Biochemist: What are we starting from?

The target, a saccharopine dehydrogenase related protein from Lactobacillaceae: MTKNVLILGASGSIARIVVQNLLAQVGADITKLTLLVRHPQKLAGLDLANRGVQVVQADVLNTDHLATIMAGQSLVYGNLYGADLGQQAASVVKAMHQAQVRRLIWISANGVYGEIPGAYGRWNQAMLGSTLTAYADATKVVEASQLDYTLIRPAWFQDEPEVDYEMTFKGEAFKGTEISRQSVADLVEKLIHDPEQLIGESVGISKPNTAGPAPRWYS

The starting binder: MDLEEFFEEFLPEDMAEELFELIEELEEYFEENGGEFDEDEPRGRELGERFIELFKQFPKEFRRNILNIPDPDVREYAKTIIQFAMGFRQ

Co-folded model of the target and the binder:
């Protein structure tokens, strides 16, 4: 089971965890690992001296360039940000169609459907503001993409070095307020290993028993 | 209430002074960078880390009132850095 994996936003904190764990798989389960970053120096601290690892400096908004990078990839994992995230998602989707790459794992955010009830939902909306709108825009683009996508909607991050999470699906109320970055990375890695899982799903993930009006580190 | 009065109500004097200094630097940073915050740029990383270190030391009552800070720009700086450090800018 060999794969060519493209990571968008490869210098982000969750992406760095995913990359570190996947490096051991290059030459085994992964044939090529392509890391797309705007600033390659942000990958400092990762041991990238492996023939199966490629670092590409690129802007995802340059769709034609992105499509050339996507040629031959088995799947794309995206964890991007910005006020223009909807435009970024549209470019990624367009490039994936041009390159005939169908599998997309996309990081979204809790709250993009208004699925968080009560005080936590109000707090999340207030704290995210226009960031939530940007994630919601990108989520709509991915849902309309006709790609084999999985959307992952994490809660707010804690610093615990653990893997401990539960899932809720679209149409269900979002449960907890916190999740470790390692937990998000764990799900991403499972989907990279078994890319037929959760196609067409939007999954909310949070640490069990963290329900409340805000993450515990906030109050 | 103005910003100075607000901080002095919730924070020890030395912490309020440190926060004011940091806010001035954040204002300059955001103006120079078009309202964007880049954790991977050395100056942005430094400012974000200093804010989060202070945030962890804030009295709980002040943390609960971050969304009530009477200066809209300061509220947005705080929200942006918290989103970055603990949220959805990975």
């Amino acid at each position: 089971m060999t794969k060519n994996v493209l990571i968008l936003g490869a210098s982000g904190s969750i992406a760095r965890i995913v990359v570190q764990n996947l490096l051991a798989q290059v030459g085994a389960d992964i044939t090529k690992l392509t890391l797309l970053v705007r600033h390659p120096q942000k990958l400092a601290g990762l041991d990238l001296a492996n023939r199966g690892v490629q670092v590409v400096q690129a802007d995802v908004l340059n769709t034609d360039h992105l499509a050339t990078i996507m040629a031959g990839q088995s799947l794309v994992y995206g964890n991007l940000y910005g006020a223009d995230l909807g435009q970024q998602a549209a470019s990624v989707v367009k490039a994936m169609h041009q390159a005939q790459v169908r599998r997309l794992i996309w990081i979204s955010a809790n709250g993009v459907y208004g699925e968080i009830p009560g005080a936590y939902g109000r707090w999340n909306q207030a704290m995210l503001g226009s960031t939530l709108t940007a994630y919601a825009d990108a989520t709509k683009v991915v849902e309309a993409s006709q790609l084999d996508y999985t959307l992952i909607r994490p809660a707010w991050f804690q610093d615990e070095p653990e893997v401990d999470y539960e899932m809720t699906f679209k149409g269900e109320a979002f449960k907890g307020t916190e999740i470790s970055r390692q937990s998000v990375a764990d799900l991403v890695e499972k989907l990279i290993h078994d890319p037929e899982q959760l196609i067409g799903e939007s999954v909310g993930i949070s640490k069990p028993n963290t329900a409340g009006p805000a993450p515990r580190w906030y109050s | 209430m103005d910003l100075e009065e607000f901080f002095e109500e919730f924070l020890p004097e030395d912490m309020a002074e440190e926060l004011f200094e940091l806010i001035e630097e954040l204002e300059e940073y955001f103006e120079e960078n078009g309202g964007e915050f880049d954790e991977d740029e050395p100056r942005g990383r430094e400012l974000g880390e200093r804010f989060i270190e202070l945030f962890k030391q804030f009295p709980k009552e002040f943390r609960r009132n971050i969304l009530n800070i009477p200066d809209p720009d300061v509220r947005e700086y705080a929200k942006t850095i918290i989103q970055f450090a603990m949220g959805f800018r990975q």

Structural biologist: All structures here are computer models, and effects on binding are predicted from them, not measured. This 90-residue minibinder lays its fourth and fifth helices against target A126, M127, W217 and Y218. Its tail reaches further, setting F88 among target A109, L128, Y135 and W156, and Q90 beside target S13 and I14.

Biochemist: What does the mutant with D38Y, L67I and I82Q do?

Structural biologist: Binder D38 has no steady contact, L67 rests on target A126 and M127, and I82 on M127 and W217. The mutant is predicted to impair binding severely. It cannot be placed reliably, but polar glutamine may suit that greasy patch poorly.

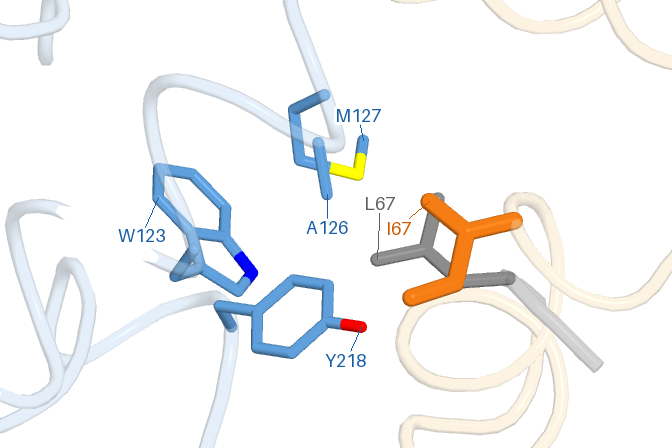
Binder edit L67I near target A126 and M127, with the old side chain gray, the new one orange and target residues blue. Only one of the repeated predictions is pictured each time, with dashes for its possible hydrogen bonds; the text counts only contacts that most of the models share.

Biochemist: And F55Y, K60P and R64I?

Structural biologist: Binder F55 lies against target W217 and Y218, K60 meets S219, and R64 grazes Y218 and S219. This is expected to be a much weaker binder. Y55 hydrogen-bonds to the target's Y218 backbone, while P60 and I64 make no lasting contact. Losing the aromatic packing may be the cost.

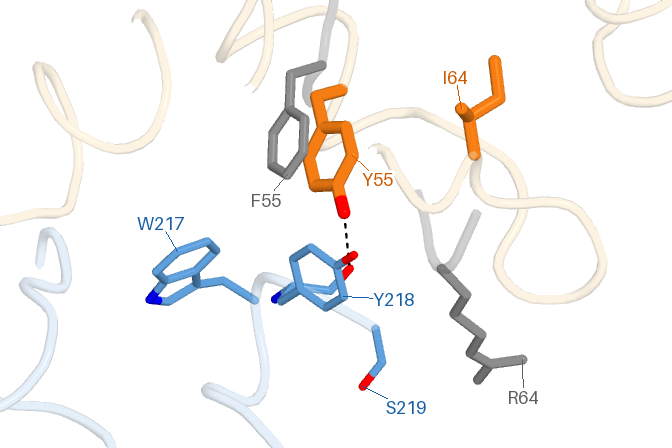
Binder edits F55Y and R64I near target W217, Y218 and S219.

Biochemist: What about I66V with K79M?

Structural biologist: Binder I66 brushes target Y218, while K79 lies along M127 and hydrogen-bonds to the A126 backbone. The pair is predicted to impair binding greatly. V66 still brushes Y218 and M79 keeps M127, but methionine cannot donate that hydrogen bond. Binder D40 also loses its salt bridge to target K42, and either loss could matter.

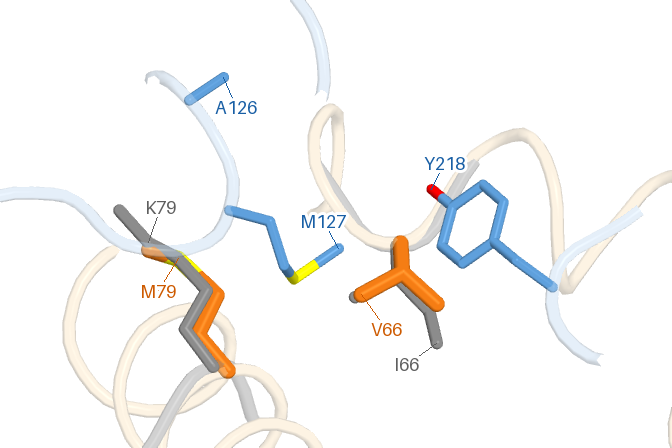
Binder edits K79M and I66V near target A126, M127 and Y218.

Biochemist: How do F55R and R89K fare?

Structural biologist: Binder F55 sits on target W217 and Y218, and R89 on Y81. A far weaker binder is expected, with no trustworthy bound structure. A charge in place of F55's nonpolar ring is a plausible cause, though the edits are not separated here.

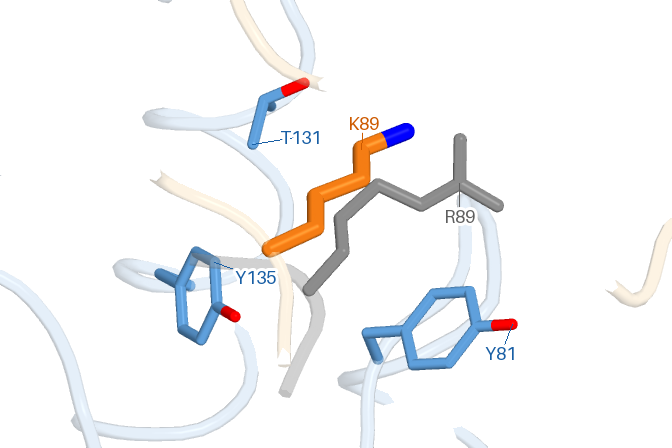
Binder edit R89K near target Y81, T131 and Y135.

Biochemist: What happens with L11M and Q90P?

Structural biologist: Binder L11 is off the interface. Q90 touches target I14, N79 and F157 and makes a backbone hydrogen bond with S13. These edits are predicted to improve binding, and both carry into the running best. M11 stays clear, while P90's backbone bonds to target S13, I14 and N79, and its ring meets Y81 and F157.

Nearby, binder G87 takes over M86's backbone bond to target F157, I82 shifts from W217 to W156, F84 gains Y81, and A85 releases R181. Proline's rigidity may settle the tail, though a contribution from M11 cannot be excluded.

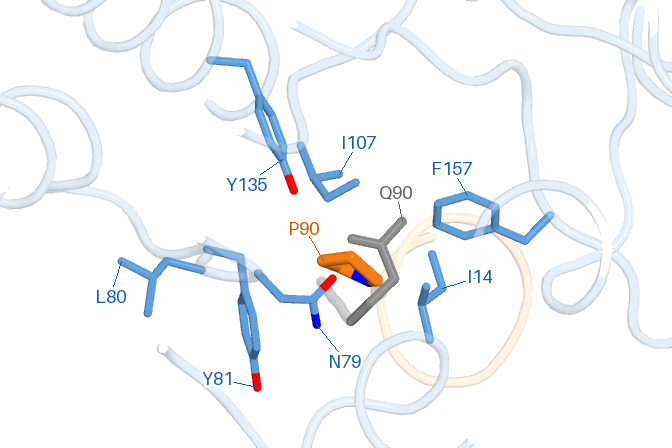
Binder edit Q90P near target I14, N79, Y81 and F157.

Biochemist: On that background, what of K60R and L67M?

Structural biologist: Binder K60 now only skims target S219, and L67 covers A126 and M127. The mutant is expected to be a weaker binder than the running best. R60 bonds to the target's S219 backbone, but M67 keeps only M127, and binder D38 loses a salt bridge to target K42. Leucine may fit this spot more snugly.

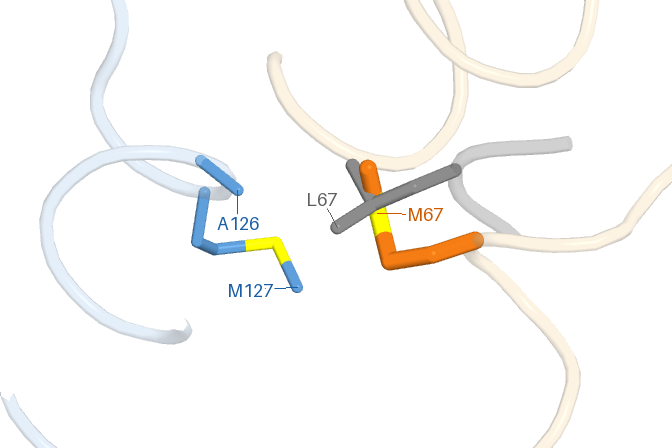
Binder edit L67M near target A126 and M127.

Biochemist: And D40P with I82S?

Structural biologist: Binder D40 leans on target K42, and I82 on M127 and W156. They are predicted to impair binding heavily. Both replacements make only glancing contact. Binder R64 gains a bond to target Y218, but F55 and R63 lose contacts there, and F84 leaves Y81. Serine is probably too small and polar to fill isoleucine's place.

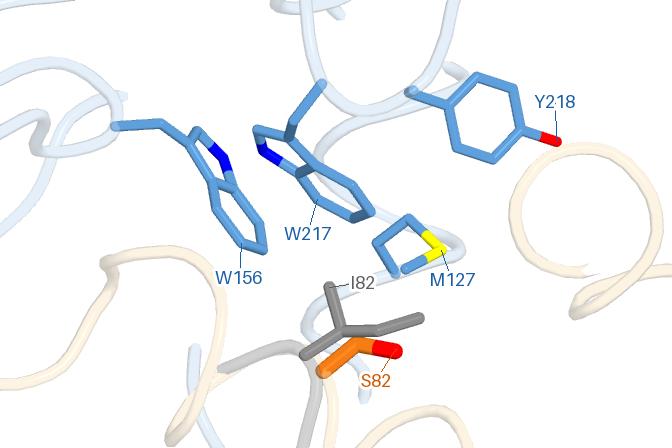
Binder edit I82S near target M127, W156 and W217.

Biochemist: What do K79Y, Q83K and R89I do?

Structural biologist: Binder K79 holds target A126 and M127. Q83 touches L128 and hydrogen-bonds to T131 and the M127 backbone. R89 bonds to target Y81 and, through its backbone, R181, but lies near the like-charged K42. This should be a much weaker binder, by prediction. No dependable arrangement emerges, perhaps because several hydrogen-bonding side chains change at once.

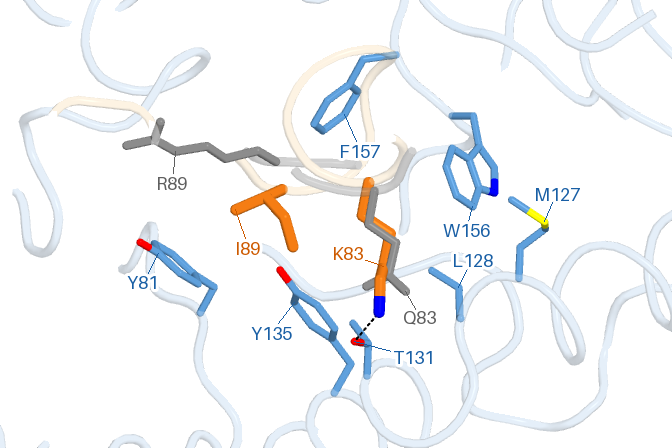
Binder edits Q83K and R89I near target Y81, M127, L128 and T131.

Biochemist: How about R63E, K79I and F88V?

Structural biologist: Binder R63's backbone bonds to target Y218, K79 engages A126 and M127, and F88 nestles among A109, L128, Y135 and W156. The trio is predicted to impair binding sharply, and its placement is uncertain. Valine would probably underfill F88's pocket, and isoleucine cannot supply K79's side-chain hydrogen bond.

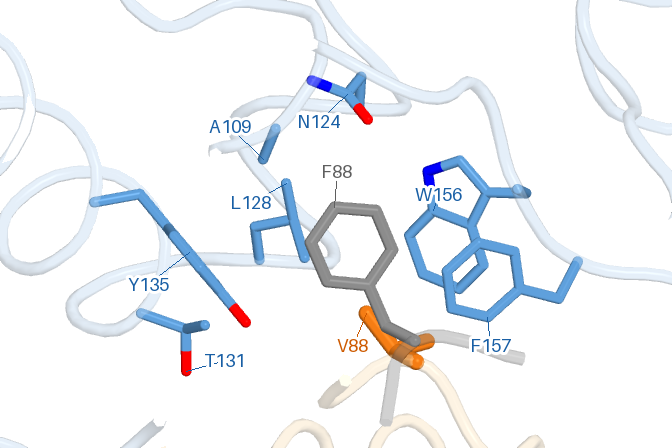
Binder edit F88V near target A109, L128, Y135 and W156.

Biochemist: And R89D with P90Y?

Structural biologist: Binder R89 contacts target Y81 and R181, while P90 sits by S13, I14, N79, Y81 and F157. The result is expected to be a far weaker binder. D89 moves in beside target S13 and I14 and forms a salt bridge with R181, while Y90 keeps only Y81. Binder I82, A85 and M86 recover their starting contacts, and D38 loses target K42. The new bridge apparently cannot make up for the shifted tail.

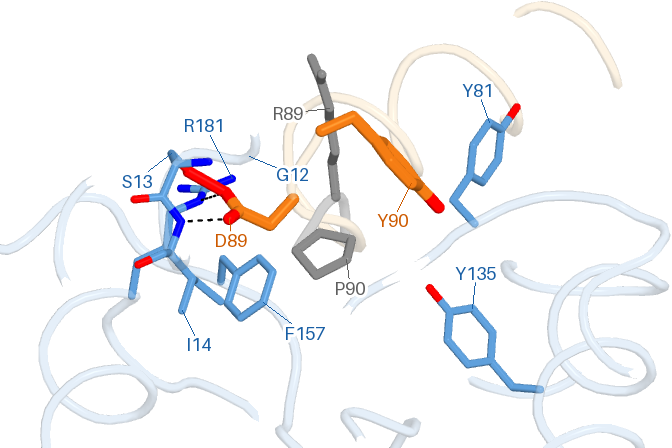
Binder edits R89D and P90Y near target S13, I14, Y81 and R181.

Biochemist: What comes of D38P, K60P and P90Q?

Structural biologist: Binder D38 forms a salt bridge with target K42, K60 skims S219, and P90 bonds to S13, I14 and N79. The combination is predicted to impair binding greatly. P38 touches target K42 without a charge to pair, and P60 has no stable partner. Q90 meets target G12, S13 and Y81 but loses I14, N79 and F157. Both the lost bridge and a looser tail may contribute.

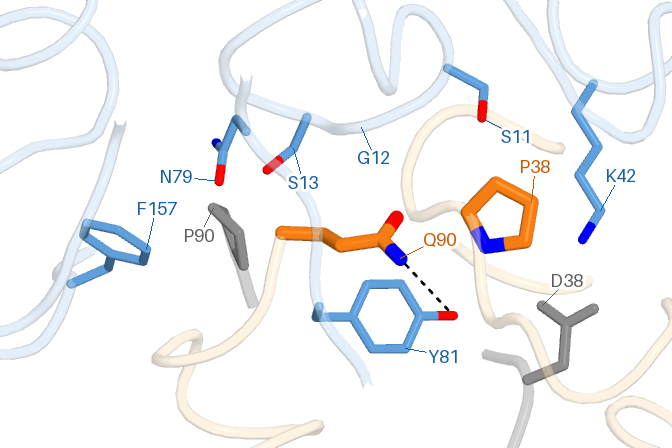
Binder edits P90Q and D38P near target S13, K42, N79 and Y81.

Biochemist: What about I82D, R89Q and P90F?

Structural biologist: Binder I82 rests on target M127 and W156, R89 engages Y81 and R181, and P90 fits between Y81 and F157. A much weaker binder is expected, without a credible bound position. Burying aspartate against nonpolar residues is usually costly, and phenylalanine may be too bulky for proline's place.

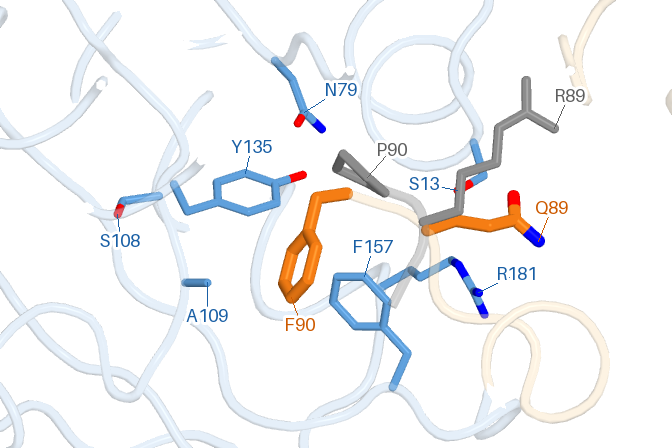
Binder edits P90F and R89Q near target S13, N79, F157 and R181.

Biochemist: And L67E, I82L and F84L?

Structural biologist: Binder L67 and I82 share target M127, with A126 and W156 alongside, and F84 lies against Y81. These are predicted to impair binding severely. The model offers no reliable contacts to explain it, although glutamate on a nonpolar patch is a reasonable suspect.

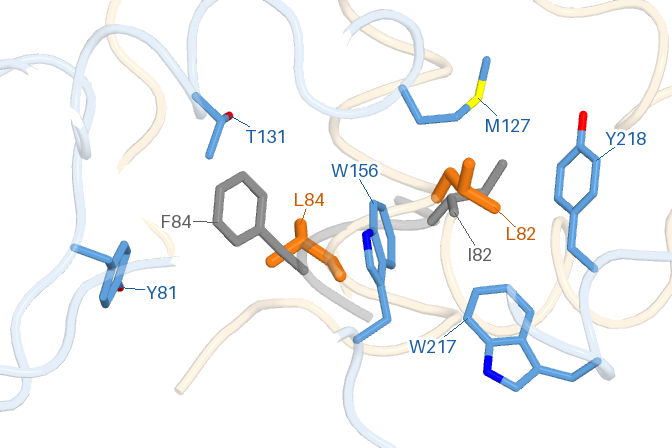
Binder edits I82L and F84L near target Y81, M127 and W156.

Biochemist: What does R89K do alone?

Structural biologist: Binder R89 bonds to target Y81 and R181, with its charge close to K42. The mutant is expected to be a stronger binder and becomes the running best. K89 still lies on target Y81, its backbone now bonds to S13, and the close approach to K42 disappears. Binder F88 gains target T131, and P90 nestles against N79 and I107. Less repulsion and a better-seated tail may explain it. That casts suspicion on F55R in the earlier pairing, though the background differed.

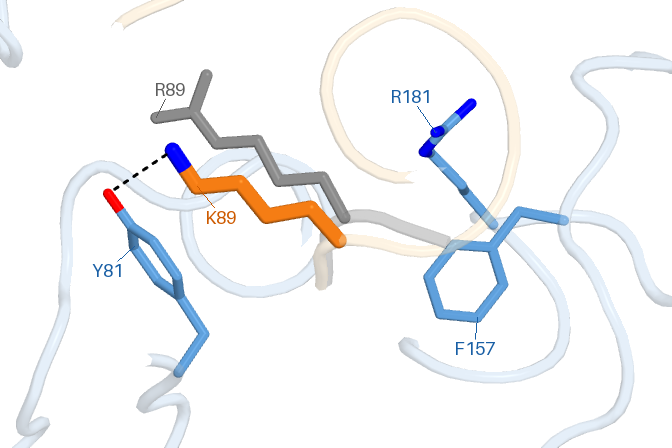
Binder edit R89K near target Y81, F157 and R181.

Biochemist: And K60P, I81V and F84H?

Structural biologist: Binder K60 grazes target S219, binder I81 has no steady contact, and F84 meets target Y81. Together they are predicted to improve binding, and all are kept. P60, V81 and H84 behave much like their predecessors, and binder R63 loses a bond to the target's W217 backbone, so the contacts do not explain the gain. Still, P60 is evidently tolerable here, despite appearing in two poorer mutants.

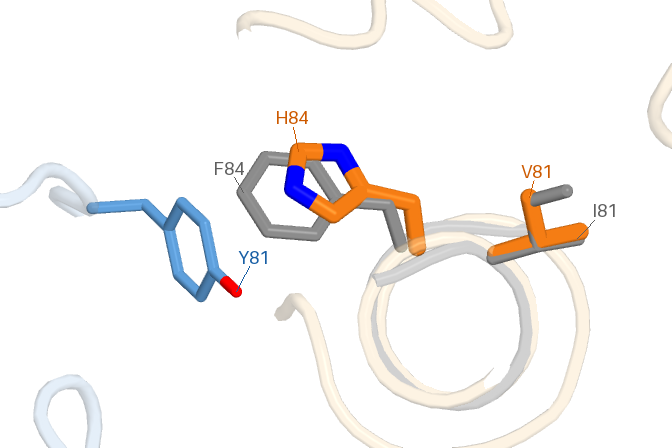
Binder edits F84H and I81V near target Y81.

Biochemist: Which design is best overall?

Structural biologist: That one, carrying L11M, K60P, I81V, F84H, R89K and Q90P. It is expected to be a much stronger binder than the start, with a confidently modelled interface.

Its sequence: MDLEEFFEEFMPEDMAEELFELIEELEEYFEENGGEFDEDEPRGRELGERFIELFKQFPPEFRRNILNIPDPDVREYAKTVIQHAMGFKP

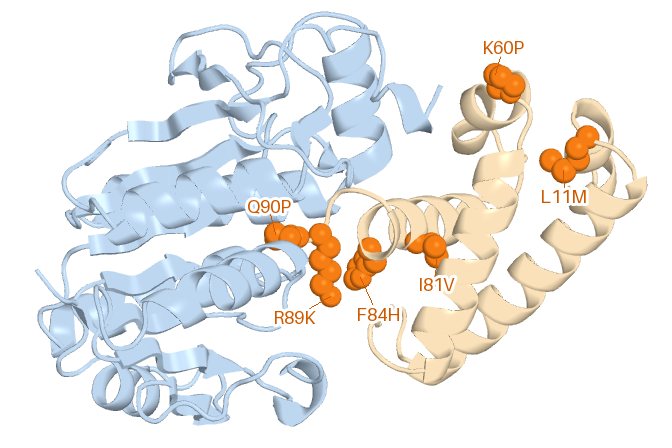
The final complex, with the target pale blue, the binder pale orange and side chains that differ from the start as orange spheres.

Biochemist: So what does this target want from a binder?

Structural biologist: The predictions favor nonpolar side chains at binder F55, L67 and I82, covering target W217, Y218, A126, M127 and W156, and a large ring at F88 for the pocket by A109 and Y135. Binder K79 and Q83 supply hydrogen bonds along the target's 126–131 stretch, D38 offers an acid to target K42, and an aromatic at binder 84 meets target Y81.

In the tail, they favor lysine over arginine at 89 and compact proline at 90, with the backbone bonding to target S13, N79 and F157. They argue against charged or small polar residues on the greasy patches, a smaller residue at 88, losing K79's hydrogen bond, or replacing P90. Only R89K appears in isolation, so the other preferences are inferred from edits made together.